# Side-chain swaps in a minibinder against a PAAR domain-containing protein

The target is a bacterial PAAR domain-containing protein.

Target sequence: MKVIIVGDSLNNGGTVITGSQDPEVNLDLFAAVGDKVICHIHGESEIVEGSPEATIDDRAIALEGHKTLCGCSLVASKKRILTFEIHPDQPGNLKIYTK

Starting minibinder: GTVTKRARVTDARIAGNNVIMDFVLRGKRGTTIRFPVTAPKSKLPQDFLARVESFRGKTIDVEIEDTPEGLRFTARFPPPQ

Predicted starting complex, target first:
Amino acid sequence: MKVIIVGDSLNNGGTVITGSQDPEVNLDLFAAVGDKVICHIHGESEIVEGSPEATIDDRAIALEGHKTLCGCSLVASKKRILTFEIHPDQPGNLKIYTK
Amino acid sequence: GTVTKRARVTDARIAGNNVIMDFVLRGKRGTTIRFPVTAPKSKLPQDFLARVESFRGKTIDVEIEDTPEGLRFTARFPPPQ
Repeated sequence: MKVIIVGDSLNNGGTVITGSQDPEVNLDLFAAVGDKVICHIHGESEIVEGSPEATIDDRAIALEGHKTLCGCSLVASKKRILTFEIHPDQPGNLKIYTK
Repeated sequence: GTVTKRARVTDARIAGNNVIMDFVLRGKRGTTIRFPVTAPKSKLPQDFLARVESFRGKTIDVEIEDTPEGLRFTARFPPPQ
């Protein structure tokens, strides 16, 4: 599923307006539960659904299709997949992705 | 590009047919990213499985790669002694 960032849309129109603030690893802008949105139908709201696959400051990361408090859904502007792999130092590249 | 950062292993155990691990990274501005990982034992080398619980509380290297499909985090464990 695609990761949500600041500037992404809601399904009924609107915009994600807050996200993480760490530029080092391109982590600024990533949105999570509790981040603010503006919905064109319902006004100011917040993200209430997230994935247990990753957290940012203890808040579950928001993915495309996740819900806002006002009942709308988040839409990603482009494909962004966050993956975490375990590589036990073997040349055969045994990779394990977070789901 | 690719950068390497240190991550703390806050959980590392075997539960049934799975390995359960939890990784925590901290960005320069204090942002904390946590990855709870569940992996089937069948996908992991036996010598890694024998060491899994010893990683709890340890710090390991994580490579972070910015790819066209997104950010890829790769945890790298040292080989056995």

All structures and binding effects described here are inferred by computation rather than observed in experiments.

## E69D

For E69D, the model expects binding to hold, and the starting design remains the current lead. Binder loop residue 69 forms a backbone hydrogen bond with target I81 whether it is glutamate or aspartate, so the length of the acidic side chain appears to matter little.

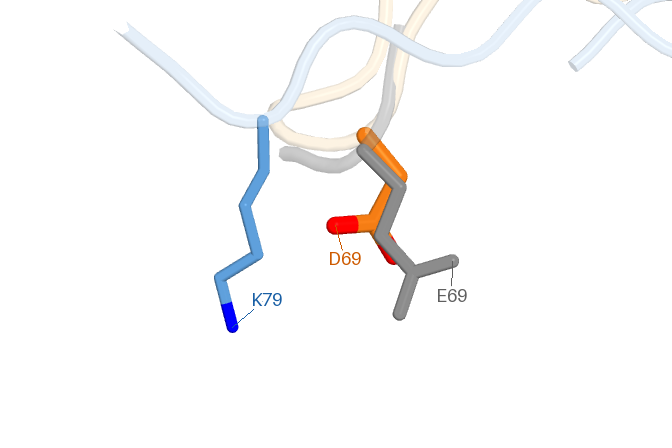
E69D beside target K79, with the old side chain in gray, the new one in orange and the target in blue. Only one of the repeated predictions is pictured each time, with dashes for its possible hydrogen bonds; the text follows the consensus of the predictions, so the two can differ.

## F35S

The F35S variant's predicted affinity is far lower than that of the current lead. In the binder's third strand, F35 rests against target A54, L82 and F84. With serine, the binder cannot be placed reliably, probably because a small polar group leaves this hydrophobic patch uncovered.

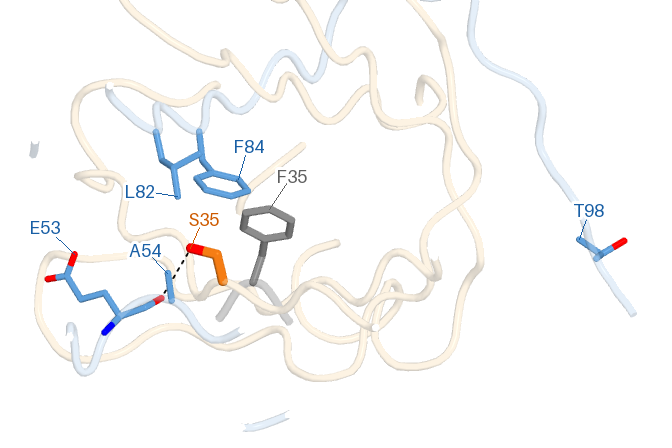
F35S with target A54, L82 and F84.

## P68V

In a word, the prediction for P68V is neutral, and the swap is not kept. Proline and valine alike only graze target K79 from a binder loop, which suggests that this position contributes little.

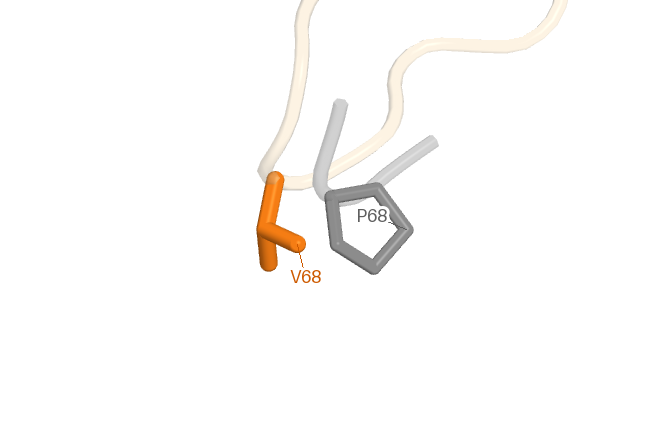
P68V, with no target residue near enough to be drawn.

## K5E

Carrying K5E, the binder is expected to engage the target less readily. K5, in its first strand, forms a salt bridge with target E24, whereas the variant yields no dependable complex. Reversing the charge plausibly turns an attraction into a repulsion.

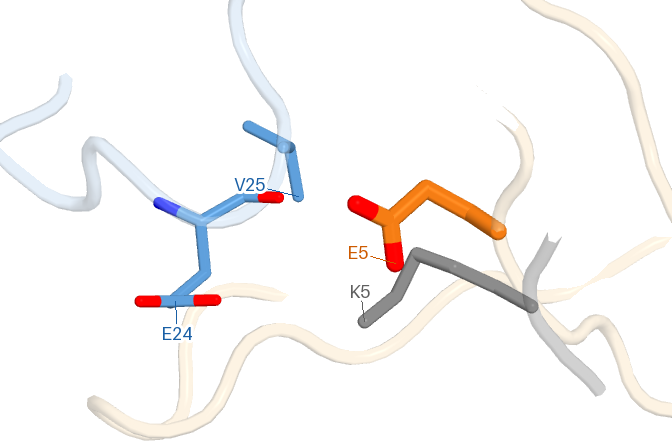
K5E with target E24 and V25.

## I64Y

With I64Y, the modelled complex stays about as strong as before, and the lead is unchanged. Isoleucine in the binder's fourth strand contacts target V25. Tyrosine instead lies against target N26 and hydrogen-bonds to the backbone of both residues. New hydrogen bonds need not bring a net gain, since polar groups give up bonds to water to form them.

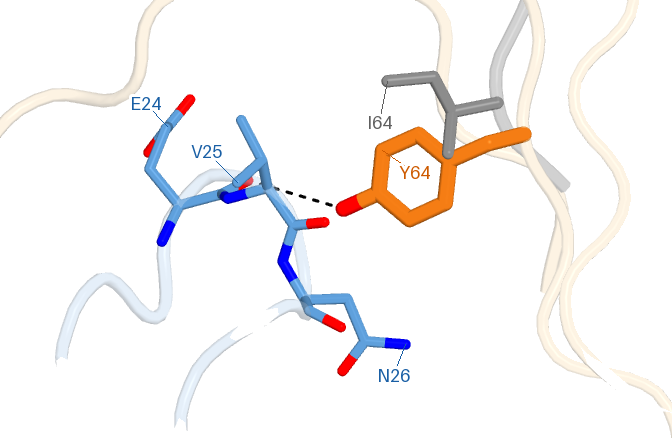
I64Y with target E24, V25 and N26.

## E69Q

The model expects binding to fall with E69Q, and it finds no convincing arrangement of the two chains. The backbone bond from binder E69 to target I81 does not explain this, as glutamine could make it too. Because aspartate is tolerated, the negative charge may matter, perhaps through nearby target K79.

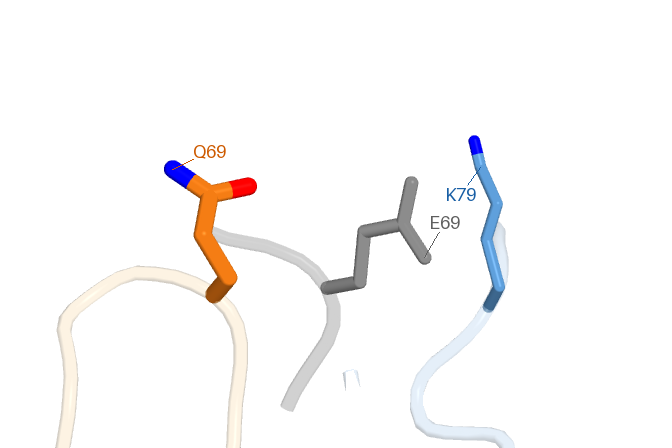
E69Q beside target K79.

## A75N

Compared with the current lead, the A75N variant has a much lower computed affinity. A75, in the binder's fifth strand, touches target F84 while its backbone pairs with target E85 and H87. The variant's placement is uncertain, but asparagine is probably too large and polar for a site where the strands meet so closely.

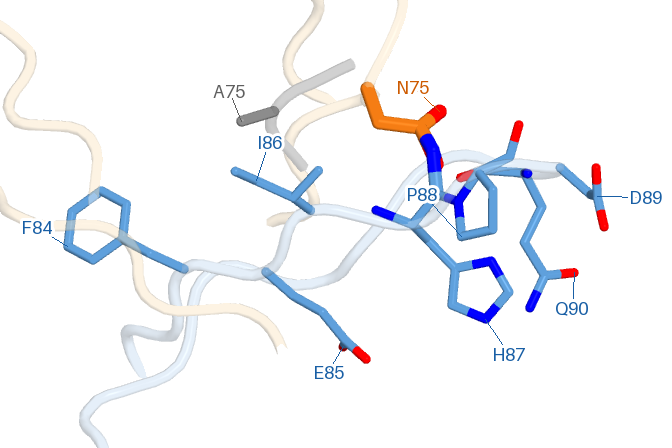
A75N along the target segment from F84 to Q90.

## F35E

Put briefly, F35E is predicted to be worse. The binder again loses the ring that covers target A54, L82 and F84, and no reliable complex emerges. The penalty is milder than with serine, for reasons the contacts do not reveal, but both results suggest that this patch needs a hydrophobic partner.

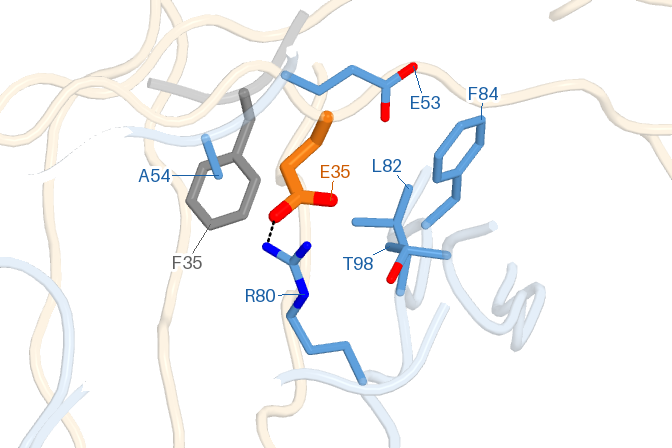
F35E with target A54, R80, L82 and F84.

## I64L

Bearing I64L, the binder is predicted to bind far less readily, and its position on the target becomes uncertain. Binder I64 contacts target V25, and leucine differs only in where it branches. Since the much larger tyrosine is tolerated, neither crowding nor a strict need for isoleucine's shape fits, and the contacts leave the result unexplained.

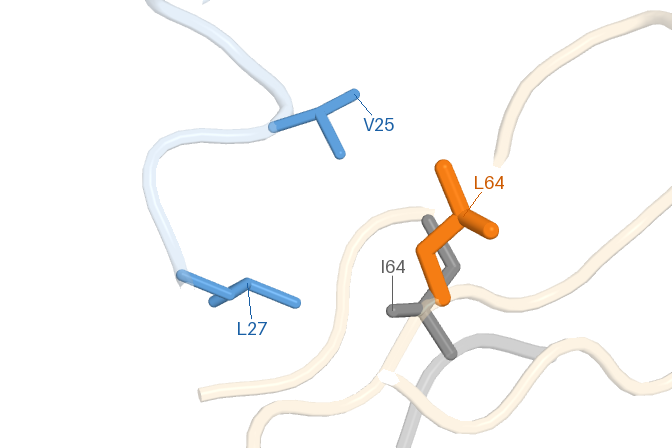
I64L with target V25 and L27.

## R76V

Owing to R76V, the modelled complex weakens sharply and has no well-defined geometry. R76, in the binder's fifth strand, only brushes target H87, which hardly accounts for so large an effect. The lost positive charge may matter near the target's acidic residues, although this is conjecture.

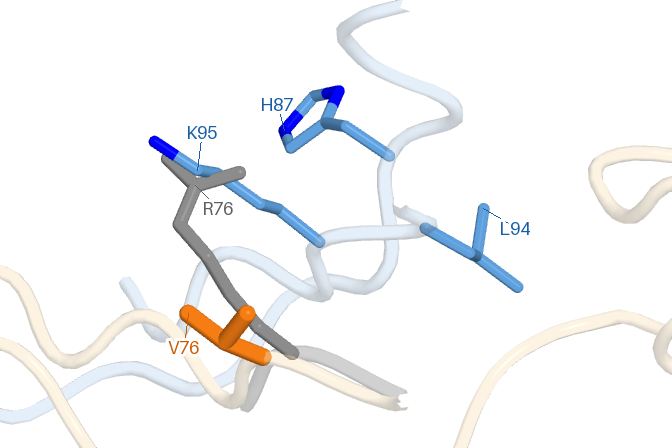
R76V with target H87, L94 and K95.

## T31H

For T31H, the model expects little change in binding, so the starting design is still the lead. Binder loop residue T31 sits against target D22, whereas histidine hydrogen-bonds to target D57 and the backbone of target Q21. Meanwhile, binder R29 loses a hydrogen bond to target D22, and binder I33 loses contact with target L27. These gains and losses appear to cancel.

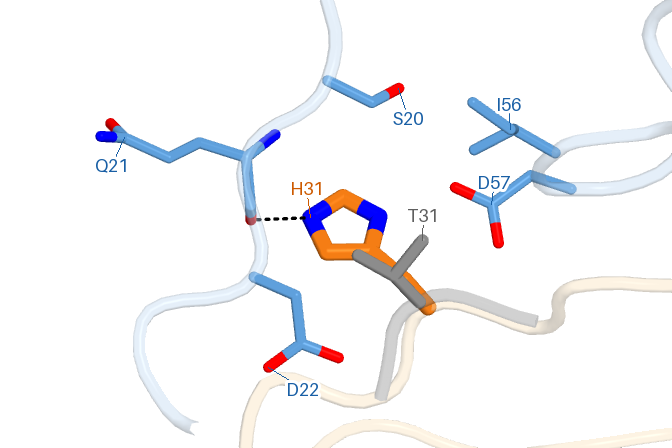
T31H with target Q21, D22 and D57.

## L44Y

The L44Y variant's predicted affinity is higher, and it becomes the current lead. Leucine in this binder loop touches target L94, whereas tyrosine lies against target I86 and P88. Binder M21 also reaches target I86, and binder F77 gains a backbone bond to target H87, although the salt bridge from binder R72 to target E85 is lost. The larger ring probably helps enclose the hydrophobic surface around target I86.

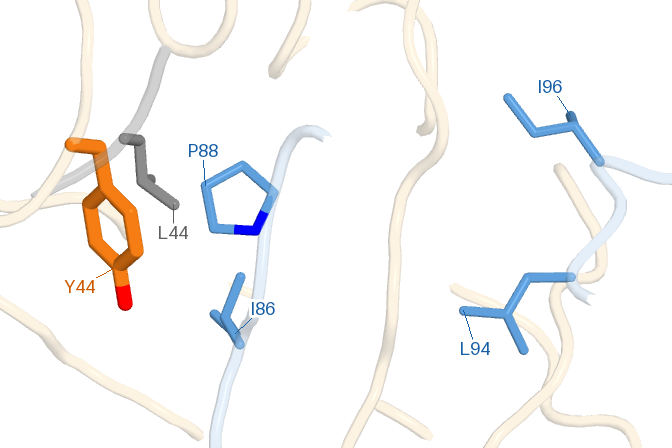
L44Y with target I86, P88, L94 and I96.

## P36R

In a word, the computed outcome of adding P36R is better, making L44Y/P36R the current lead. Proline in the binder's third strand scarcely reaches target P52 and E53, whereas arginine forms a backbone hydrogen bond with that E53. Proline lacks an amide hydrogen, so its removal may extend the strand pairing, and the benefit need not be specific to arginine. Binder R34 also gains a salt bridge with target D58, while some contacts with target D22 disappear.

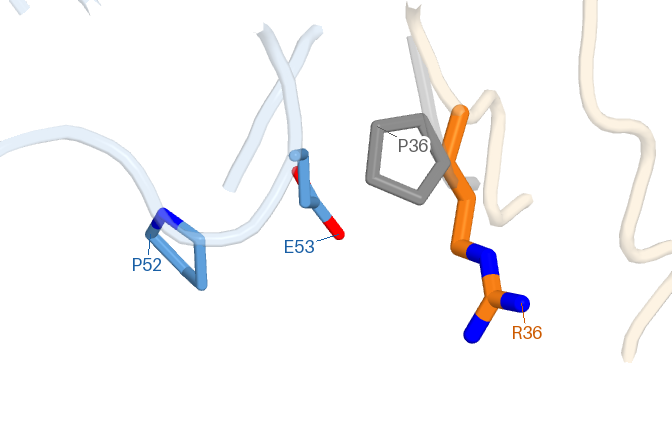
P36R with target P52 and E53.

## V37L

With V37L added, the binder is expected to bind far less readily, and the swap is dropped. In the current lead, V37 of the third strand contacts target F84 and I86. Leucine keeps both and adds target E85, but the backbone bond between binder F77 and target H87 is lost. The extra bulk may hold the chains apart.

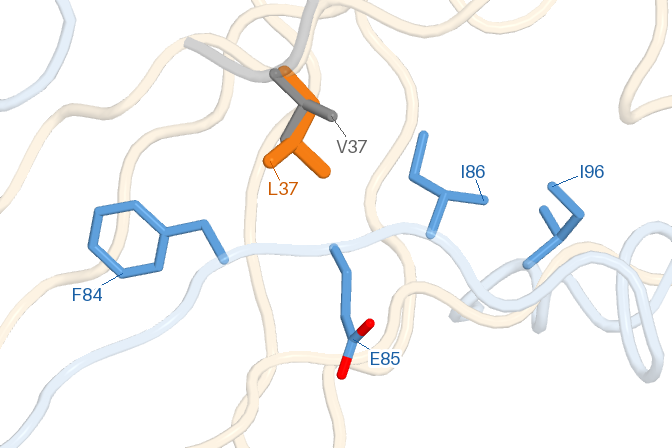
V37L with target F84, E85 and I86.

## F73N

F73N greatly weakens the predicted complex and is not retained. F73, in the binder's fifth strand, covers target L82 and F84. Asparagine preserves the backbone bonds to target T83 and E85 and still touches F84, but no longer reaches L82. The binder shifts, and its E69 and L71 lose their backbone bonds to target I81 and T83, respectively. The ring therefore seems to anchor this end of the paired strands.

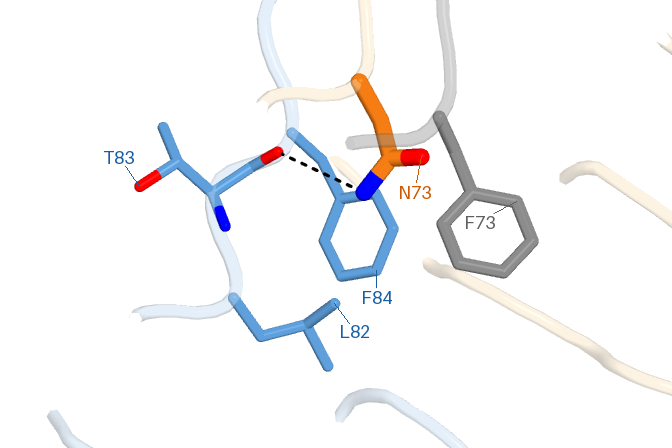
F73N with target L82, T83 and F84.

## V37A

For V37A, the model expects binding to rise, and the swap joins the lead. Alanine contacts target F84 and I86 just as valine does, so the contacts alone do not explain the gain. Taken with the leucine result, it suggests a tight space in which a smaller side chain lets the chains settle together.

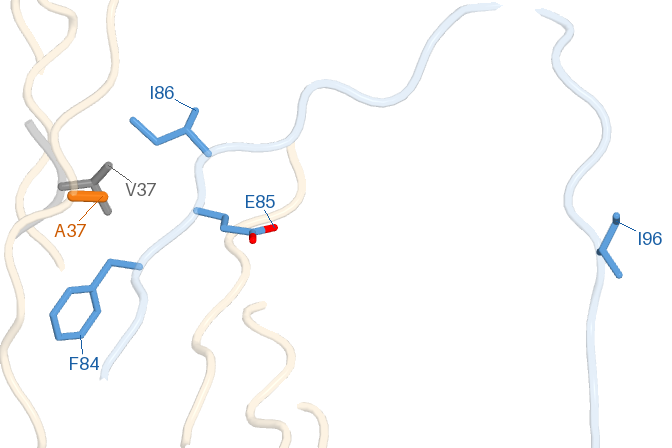
V37A with target F84, E85 and I86.

## L44Y/P36R/V37A

The best design in the series carries L44Y/P36R/V37A. It ranks far above the start in predicted binding, and its interface is modelled with confidence.

Final minibinder: GTVTKRARVTDARIAGNNVIMDFVLRGKRGTTIRFRATAPKSKYPQDFLARVESFRGKTIDVEIEDTPEGLRFTARFPPPQ

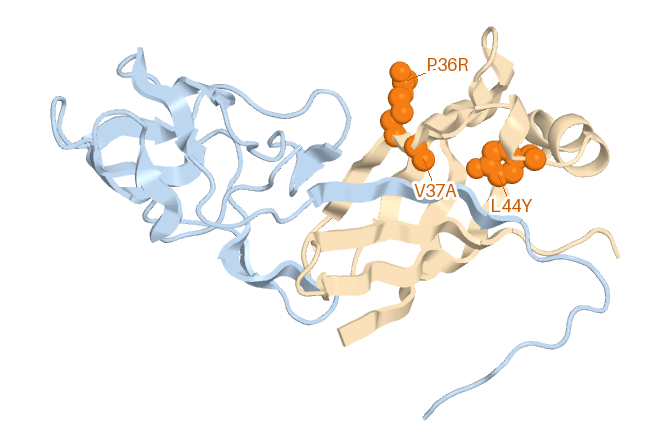
The whole final complex, with the target in pale blue, the binder in pale orange and the side chains that differ from the start as orange spheres.

The predictions favor a binder that pairs its backbone with two stretches of the target. Binder residues 69 to 77 run along target I81 to D89, and binder residues 32 to 36 pair with target E53 to D57, preferably without proline at 36. The target's hydrophobic surface at L82, F84, I86 and P88 is best met by aromatic rings at binder positions 35, 44 and 73, with small alanines at 37 and 75. Around this core, the model prefers positive charges at binder positions 5 and 76, which in the final complex pair with target E24 and D89, and an acidic residue at binder position 69.

Binder positions 31 and 68 tolerate the swaps tried, while 64 accepts isoleucine or tyrosine but not leucine. The predictions otherwise disfavor polar replacements for binder F35 and F73, added bulk at 37 or 75, and the loss or reversal of those flanking charges.